# Design notes: a helical minibinder against a bacterial ATP-binding protein

The target is an ATP-binding protein from Croceicoccus.

Target sequence: MPSRSDPFIRVPANLEAVRDLAAWAQGACSDAGVADDIALELELALVEAATNIVVHAMPGDGNADAVGEITCTAHFTADAVRFTLNDDGAPAPAGTFTTATTPADPLAETGRGMAILQLCIDELEYSRANGRNRLELRRRLPAR

Starting binder, the first reference: SRRREVARAEARLDFALDLFDRMSVDLAKKLADIIEEIIEDLPDHPDAAEWRGKLREFYRRIEEAEQ

Folding the sequences together gives this model.
Amino acid sequence: MPSRSDPFIRVPANLEAVRDLAAWAQGACSDAGVADDIALELELALVEAATNIVVHAMPGDGNADAVGEITCTAHFTADAVRFTLNDDGAPAPAGTFTTATTPADPLAETGRGMAILQLCIDELEYSRANGRNRLELRRRLPAR
Amino acid sequence: SRRREVARAEARLDFALDLFDRMSVDLAKKLADIIEEIIEDLPDHPDAAEWRGKLREFYRRIEEAEQ
């Protein structure tokens, strides 16, 4: 049985499965009582993040990897929601998750992904350790 | 790579259109500006006309929602 306090999903790293991740996140947000507009923004953020993981794993670029998996854990508190994605793919290219000081300043393709994420989340943290990528997306929830 | 750029552009457009009915007008406008720039970076792509058609439909729905 899945834990109700920390929902979890594992999907294959392909573009069709990104839709499964989005649907899972909507359900997790709904179960936690997150407002529909915030839940949608979190779906968009997860889709953007997961799409970047998937396209990095695509074959045909000389660094093609075997089909991998993406895992995601959700954590809800009264004042925040956090999604943590993990994958075993190659490290994210330098600058992929560089924080911009202004939203929607898409100077490069990686900057456009950050612009979409910045519409949707408050904080992003990327790290790489033990051959795994970890990406944390955090959004503050309004006080009741 | 160009192949990765295309895959990202397609995914972004498809998800944006699928989610449009649930978006606030403010979010939809901001997202449309980013998507338009993505398409403009790939002007000679064989699917660019199709993508511009999808983006036109996205803007049309935004205008209708503002009425």

All structures and binding outcomes in these notes are computed; none has been measured.

1. This design carries Asp18→Glu, in helix 1 of the binder. Relative to the reference, it is predicted to bind about the same. Asp18 forms a salt bridge with the target's Arg19, and Glu18 forms the same one. The likely reason is that both side chains are acidic, so the charge pairing survives one extra methylene. The reference is unchanged.

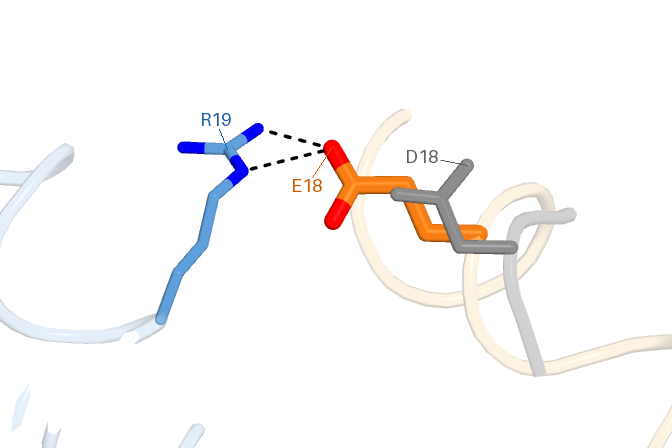
Close-up of Asp18→Glu, with the old side chain in gray, the new one in orange and the target's Arg19 in blue. Here and below, any dashes link polar atoms that lie close in one sampled model; a bond that most other predictions lack is treated as absent in the text.

2. This design combines Lys30→Ile, Glu37→Trp and Ile38→Trp, all in helix 2 of the binder. For the triple variant, we'd expect binding to be weaker than the reference's. Residue 30 rests against the target's Leu119 before and after. Trp37 gains a firm contact with target Arg112, where Glu37 had only a marginal one. Trp38 hydrogen-bonds to the backbone of Arg112 and reaches Ile116, whereas Ile38 simply lies against Arg112. Away from these sites, binder residues Arg3, Arg4 and Arg8 each lose a target contact. Two bulky indoles may be hard to accommodate here, but the three substitutions cannot be separated. None is kept.

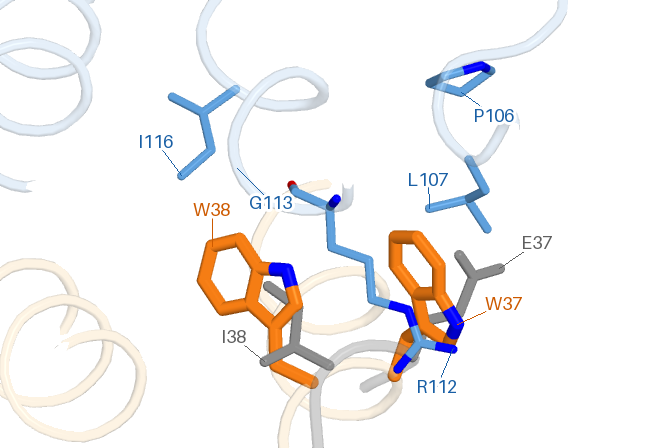
Close-up of Glu37→Trp and Ile38→Trp, with the target's Pro106, Leu107, Arg112, Gly113 and Ile116.

3. This design carries Ile34→Phe, in helix 2. Introduced into the binder, the substitution gives a predicted affinity that is compromised. Ile34 sits against Ala115, Ile116 and Leu119 of the target. Phe34 keeps Ala115 and Leu119 but loses Ile116, and the neighboring Leu31 of the binder loses Ile116 too. Phe is larger than Ile, and the site probably has little room for the extra bulk. The reference keeps Ile34.

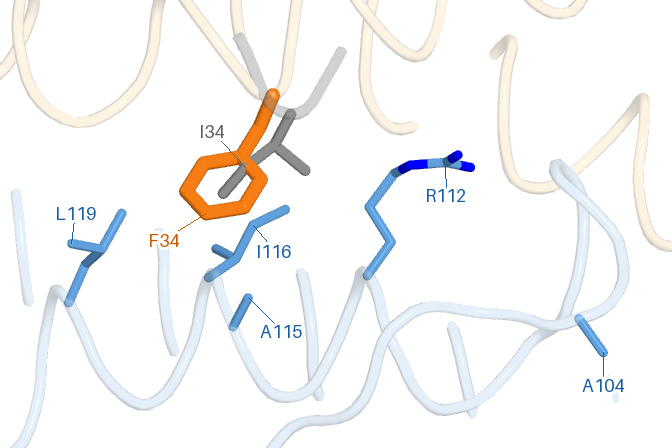
Close-up of Ile34→Phe, with the target's Ala104, Arg112, Ala115, Ile116 and Leu119.

4. This design carries Glu37→Tyr, in helix 2. In this variant, the predicted interaction with the target is preserved. Glu37 has only a marginal contact with target Arg112, while Tyr37 lies against both Leu107 and Arg112. Elsewhere, binder Arg8 and Arg12 lose their contacts with the target's Glu109. The new aromatic contacts may offset those losses. The substitution is not carried forward.

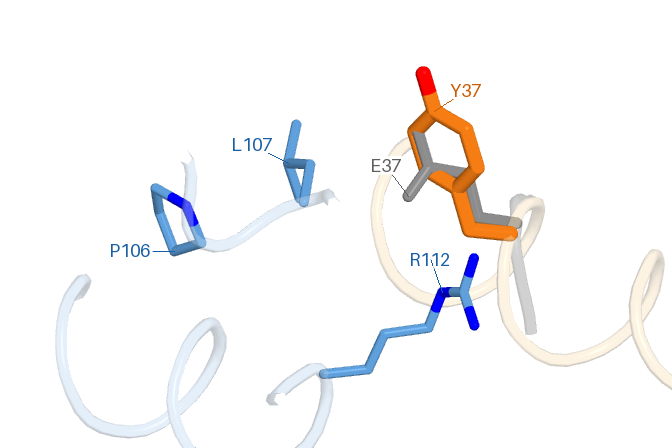
Close-up of Glu37→Tyr, with the target's Pro106, Leu107 and Arg112.

5. This design carries Arg3→Tyr, near the start of helix 1. Relative to the reference, it is predicted to bind about the same. Arg3 touches target Met58 and hydrogen-bonds to the backbone of Pro59. Tyr3 keeps Met58 and gives up the hydrogen bond. That bond therefore seems to contribute little. Arg3 stays in the reference.

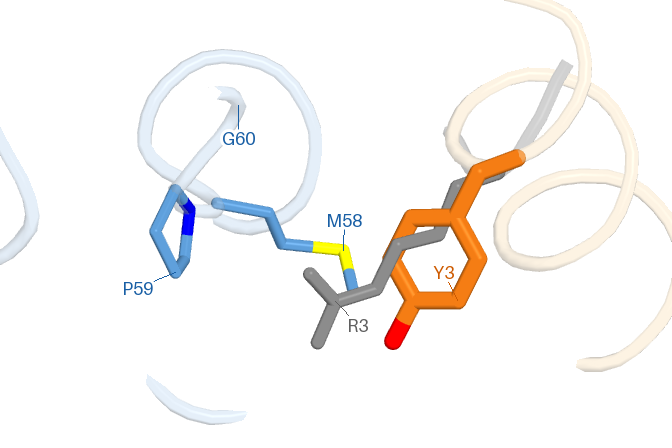
Close-up of Arg3→Tyr, with the target's Met58, Pro59 and Gly60.

6. This design carries Ala7→Val, in helix 1. For this variant, we'd expect binding to be stronger than the reference's. Ala7 and Val7 both contact the target's Met58, so the list of partners does not explain the gain. Val does offer more nonpolar surface than Ala, which may suit a nonpolar neighbor such as Met58. The design becomes the new reference, and Val7 is carried forward.

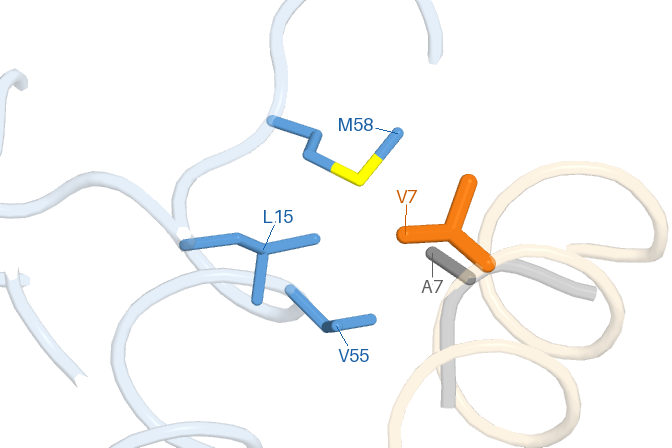
Close-up of Ala7→Val, with the target's Leu15, Val55 and Met58.

7. This design repeats Arg3→Tyr, now alongside Val7. Introduced into the binder, the substitution gives a predicted affinity that is conserved. Arg3 again touches target Met58 and hydrogen-bonds to the backbone of Pro59, but this time Tyr3 holds no steady contact with the target. Losing both interactions without a visible penalty suggests that this end of helix 1 adds little. The reference keeps Arg3.

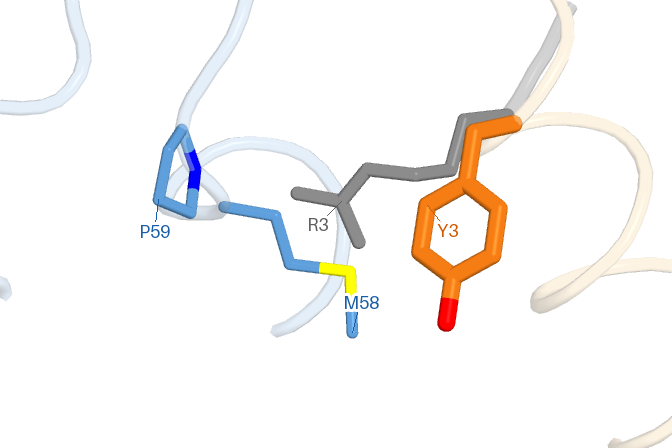
Close-up of Arg3→Tyr in the Val7 background, with the target's Met58 and Pro59.

8. This design carries Met23→Ile, in the loop between the two binder helices. In this variant, the predicted interaction with the target is preserved. Met23 lies against target Leu40, and Ile23 does the same. Both side chains are nonpolar, which is probably what this contact requires. Some contacts of helix 1 shift: Asp14 gains a salt bridge with the target's Arg19, while Arg3 and Arg4 lose contacts. Met23 remains in the reference.

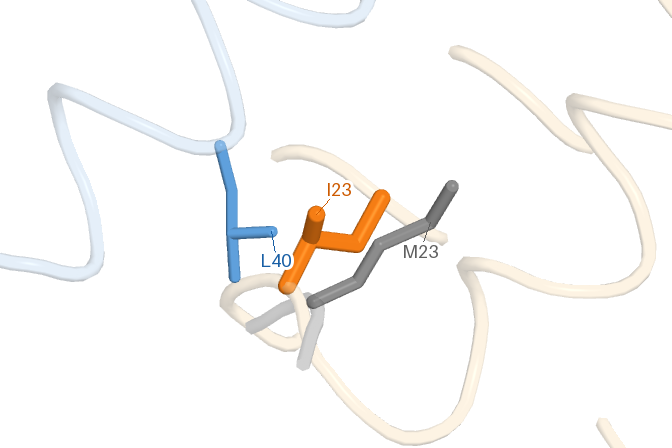
Close-up of Met23→Ile, with the target's Leu40.

9. This design combines Arg3→Thr, Arg12→Glu and Arg22→Lys, all in helix 1. Relative to the reference, it is predicted to bind worse. Thr3 barely reaches target Met58 and loses the hydrogen bond to the backbone of Pro59. Arg12 pairs with the target's Glu48 and touches Ile116; Glu12 instead places a negative charge near Glu48. Lys22 still touches target Leu40 but loses Arg22's salt bridge with Glu43. The weakened charge pairing is a plausible cause, although the trio cannot be split into separate effects. All three arginines stay.

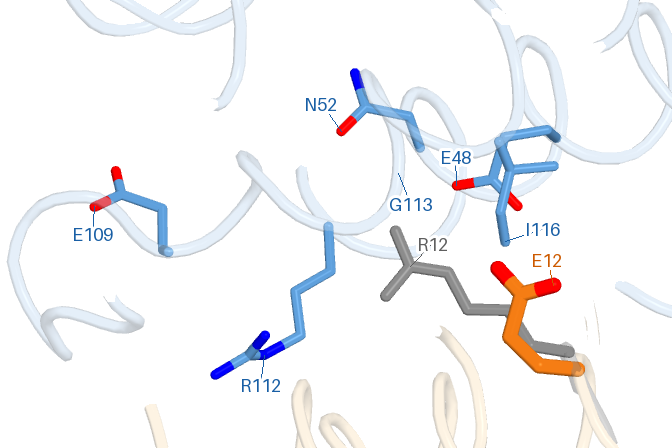
Close-up of Arg12→Glu, with the target's Glu48, Asn52, Glu109, Arg112, Gly113 and Ile116.

10. This design combines Arg8→His and Ala11→Val in helix 1 with Leu27→Phe in helix 2. For the triple variant, we'd expect binding to be stronger than the reference's. Arg8 pairs with the target's Glu109 and also contacts Asn52 and Val55. His8 gives up that salt bridge, hydrogen-bonding to Glu48 and His56 and lying against Thr51, Asn52 and His56. Val11 makes firm contact with target Leu15 and Thr51, which Ala11 only grazes. Phe27 adds Glu41, Leu44 and Cys120 to the Leu119 contact of Leu27. The added nonpolar surface at 11 and 27 may help, but no single substitution can take the credit. All three enter the new reference.

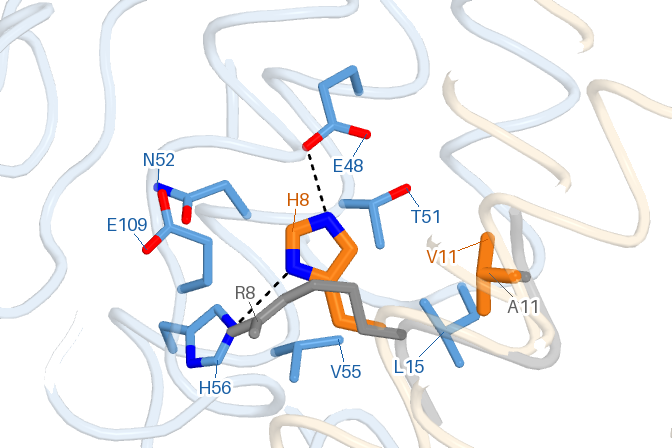
Close-up of Arg8→His and Ala11→Val, with the target's Leu15, Glu48, Thr51, Asn52, Val55, His56 and Glu109.

11. This design carries Ile38→Gly, in helix 2. Introduced into the binder, the substitution gives a predicted affinity that is improved. Ile38 lies against the target's Arg112, and Gly38, with no side chain, barely meets it. Binder Val7 and Phe15 gain contacts in helix 1, while Arg4 and His8 lose hydrogen bonds. Removing a nonpolar side chain from beside a charged Arg may relieve a poor match, though the contacts alone do not settle it. Gly38 joins the reference.

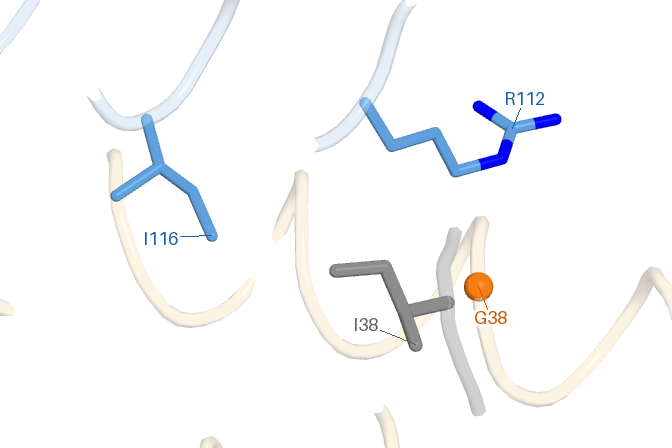
Close-up of Ile38→Gly, with the target's Arg112 and Ile116.

12. This design combines Glu5→Leu, Arg12→Glu and Leu19→Glu, all in helix 1. In this variant, the predicted interaction with the target is preserved. Residue 5 stays at the margin, with Leu5 just reaching Glu109 and Arg112. Arg12 pairs with target Glu48; Glu12 sits close to that like charge but forms a salt bridge with Arg112. Leu19 rests on target Leu44, while Glu19 moves to Leu40 and lies near the like-charged Glu43. The new Arg112 pairing may balance the unfavorable charges. None of the three is adopted.

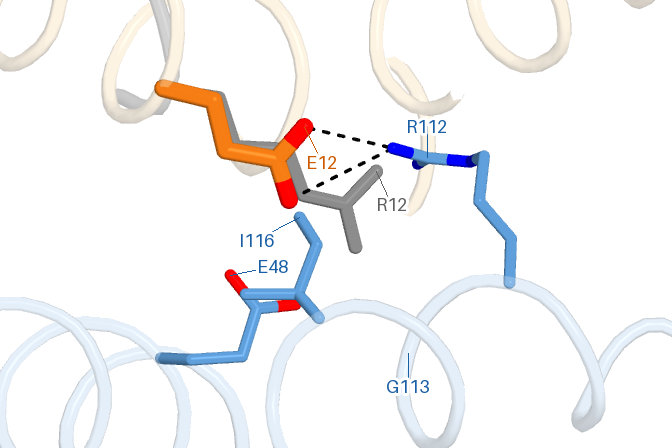
Close-up of Arg12→Glu, with the target's Glu48, Arg112, Gly113 and Ile116.

13. This design carries Gly38→Lys, in helix 2. Relative to the reference, it is predicted to bind worse. Gly38 barely meets target Arg112, and Lys38 only grazes the neighboring Gly111. Binder Ile34 and Glu37 both lose contact with Arg112. Lys and Arg are both positively charged, so repulsion is a reasonable explanation. Gly38 stays.

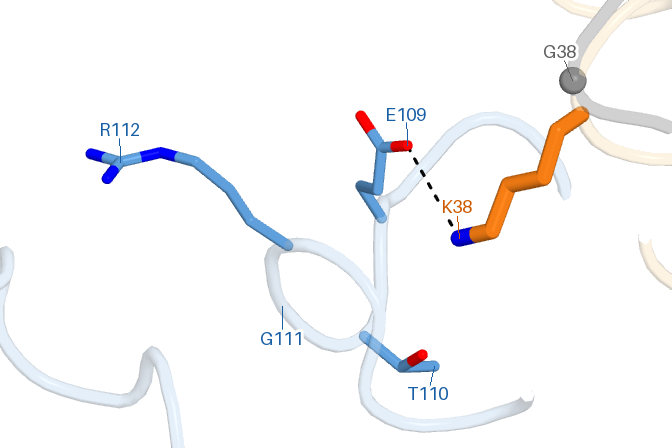
Close-up of Gly38→Lys, with the target's Glu109, Thr110, Gly111 and Arg112.

14. This design carries Ile34→Trp, in helix 2. For this variant, we'd expect binding to be weaker than the reference's. Ile34 contacts Arg112, Ala115, Ile116 and Leu119 of the target. Trp34 gains Glu48 and a hydrogen bond to the backbone of Arg112, but gives up Ala115 and Leu119. As with Phe at this position, the larger aromatic probably fits poorly among these residues. Ile34 is retained.

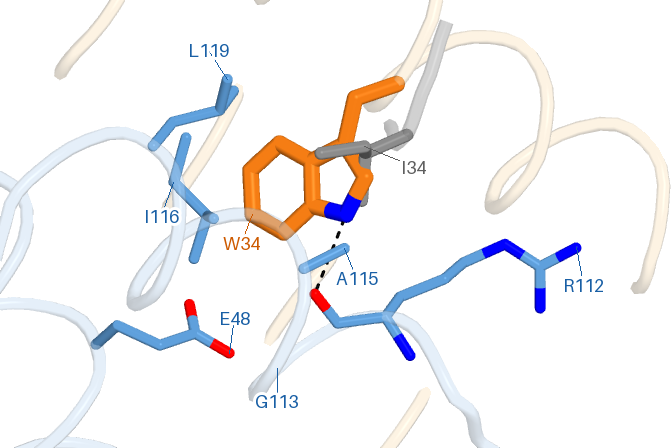
Close-up of Ile34→Trp, with the target's Glu48, Arg112, Gly113, Ala115, Ile116 and Leu119.

15. This design carries Arg4→Glu, in helix 1. Introduced into the binder, the substitution gives a predicted affinity that is conserved. Arg4 touches target Val55 and pairs with Glu109; Glu4 keeps Val55 and loses the salt bridge. In the model, binder Arg12 now pairs with Glu109, which may make up for the lost charge interaction. The reference keeps Arg4.

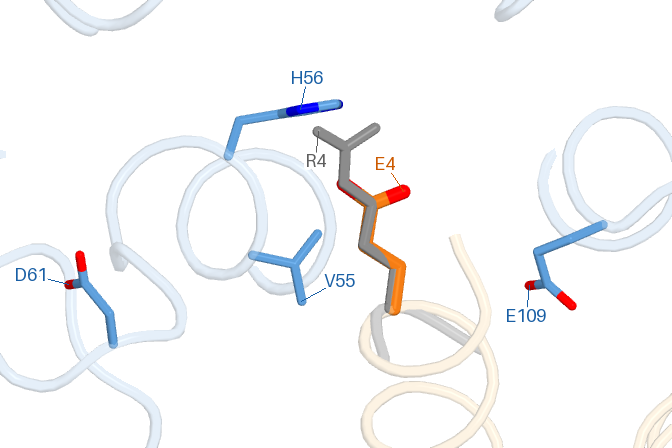
Close-up of Arg4→Glu, with the target's Val55, His56, Asp61 and Glu109.

16. This design carries Asp41→Glu, toward the end of helix 2. In this variant, the predicted interaction with the target is preserved. Asp41 and Glu41 both form a salt bridge with the target's Arg112. Binder Glu37 loses its own salt bridge with Arg112, while Glu5 gains one. Keeping a negative charge at 41 is probably enough. Asp41 remains.

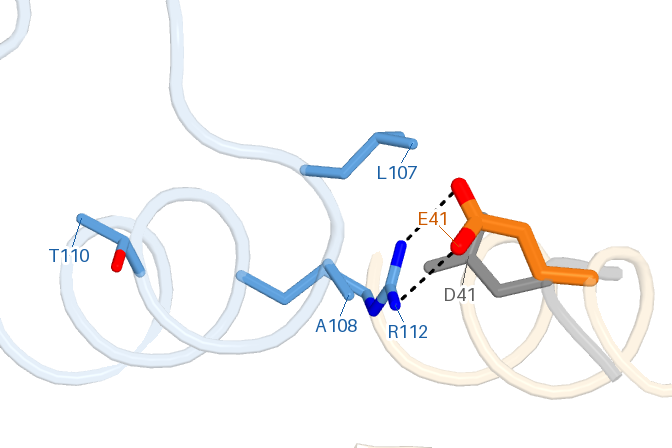
Close-up of Asp41→Glu, with the target's Leu107, Ala108, Thr110 and Arg112.

17. This design combines Val11→Ile, Asp18→Glu and Leu19→Phe, all in helix 1. Relative to the reference, it is predicted to bind about the same. Val11 lies against target Thr51, while Ile11 only grazes Val47 and Thr51. Glu18 keeps Asp18's salt bridge with Arg19. Phe19 holds Leu44 and adds Leu40. The wider nonpolar contact at 19 may offset the looser one at 11, but the combination hides the separate effects. The reference is unchanged.

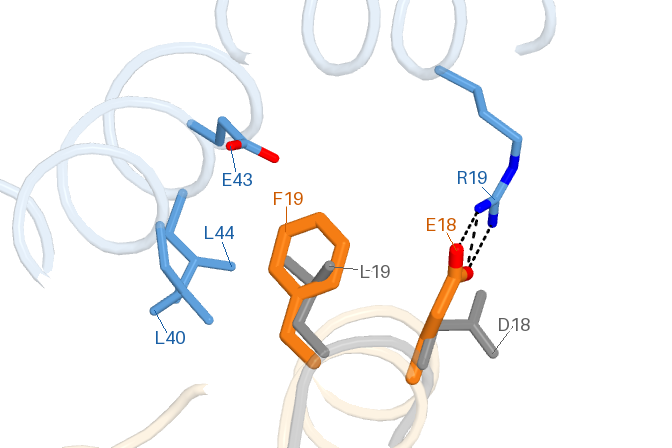
Close-up of Leu19→Phe and Asp18→Glu, with the target's Arg19, Leu40, Glu43 and Leu44.

18. This design combines Val7→Ile and Arg22→Pro in helix 1 with Phe27→Tyr in helix 2. For the triple variant, we'd expect binding to be on par with the reference's. Ile7 keeps Val7's contacts with target Leu15 and Val55 and adds Met58. Pro22 touches Asp36 and Leu40 but cannot form Arg22's salt bridges with Asp36 and Glu43. Tyr27 keeps Glu41, Leu44 and Leu119 while losing Leu40 and Cys120. The extra nonpolar contact at 7 may compensate for part of this, though the effects remain entangled. The substitutions are not adopted.

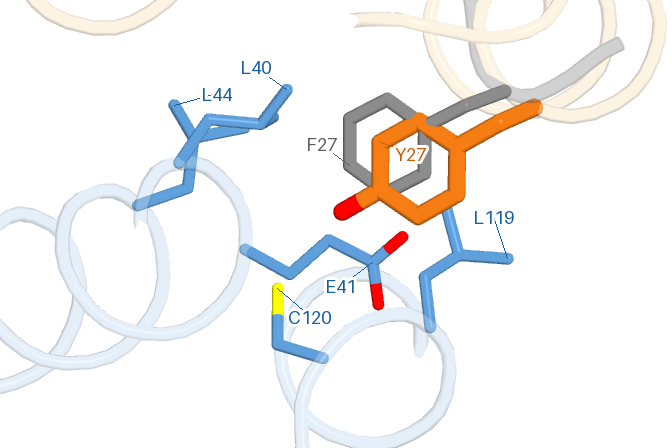
Close-up of Phe27→Tyr, with the target's Leu40, Glu41, Leu44, Leu119 and Cys120.

The best design overall is therefore the reference set by Ile38→Gly. It carries Val7, His8, Val11, Phe27 and Gly38, and is predicted to bind far better than the starting binder.

Final binder: SRRREVVHAEVRLDFALDLFDRMSVDFAKKLADIIEEGIEDLPDHPDAAEWRGKLREFYRRIEEAEQ

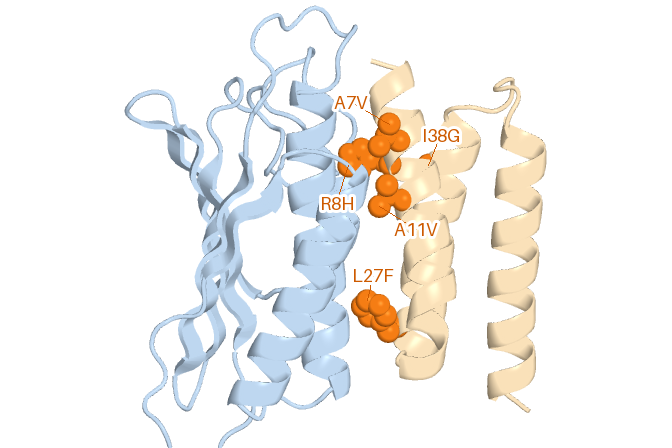
The whole final complex, with the target in pale blue, the binder in pale orange and the side chains that differ from the start as orange spheres.

## What this target wants from a binder

For this two-helix binder, the predictions favor nonpolar contacts flanked by charge pairs. In helix 2, position 34 is the clearest: Ile suits the surface formed by target Ala115, Ile116 and Leu119, and both larger aromatics are predicted to weaken binding. Position 38, beside target Arg112, favors Gly over Ile or Lys; Trp there appears only in a combination predicted to be weaker.

In helix 1, position 7 favors Val over Ala, and Ile appears tolerable within a neutral combination. His8, Val11 and Phe27 arrive together in a design predicted to improve, so they are best treated as a set whose individual shares are unknown. The loop position 23 accepts either Met or Ile against target Leu40.

Acidic residues suit positions 18 and 41, where they pair with target Arg19 and Arg112; Asp and Glu are predicted to serve about equally well. Arg12 and Arg22 face acidic target residues, but their substitutions came only in combinations with mixed outcomes, so their importance remains uncertain. Positions 3 and 4 tolerate the single changes tried, Arg3→Tyr and Arg4→Glu, making them reasonable places to adjust other properties.

The main things the predictions advise against are oversized aromatics at 34 and a positive charge at 38. More contacts do not reliably mean stronger predicted binding: Gly38 reaches less of the target than Ile38, yet is favored.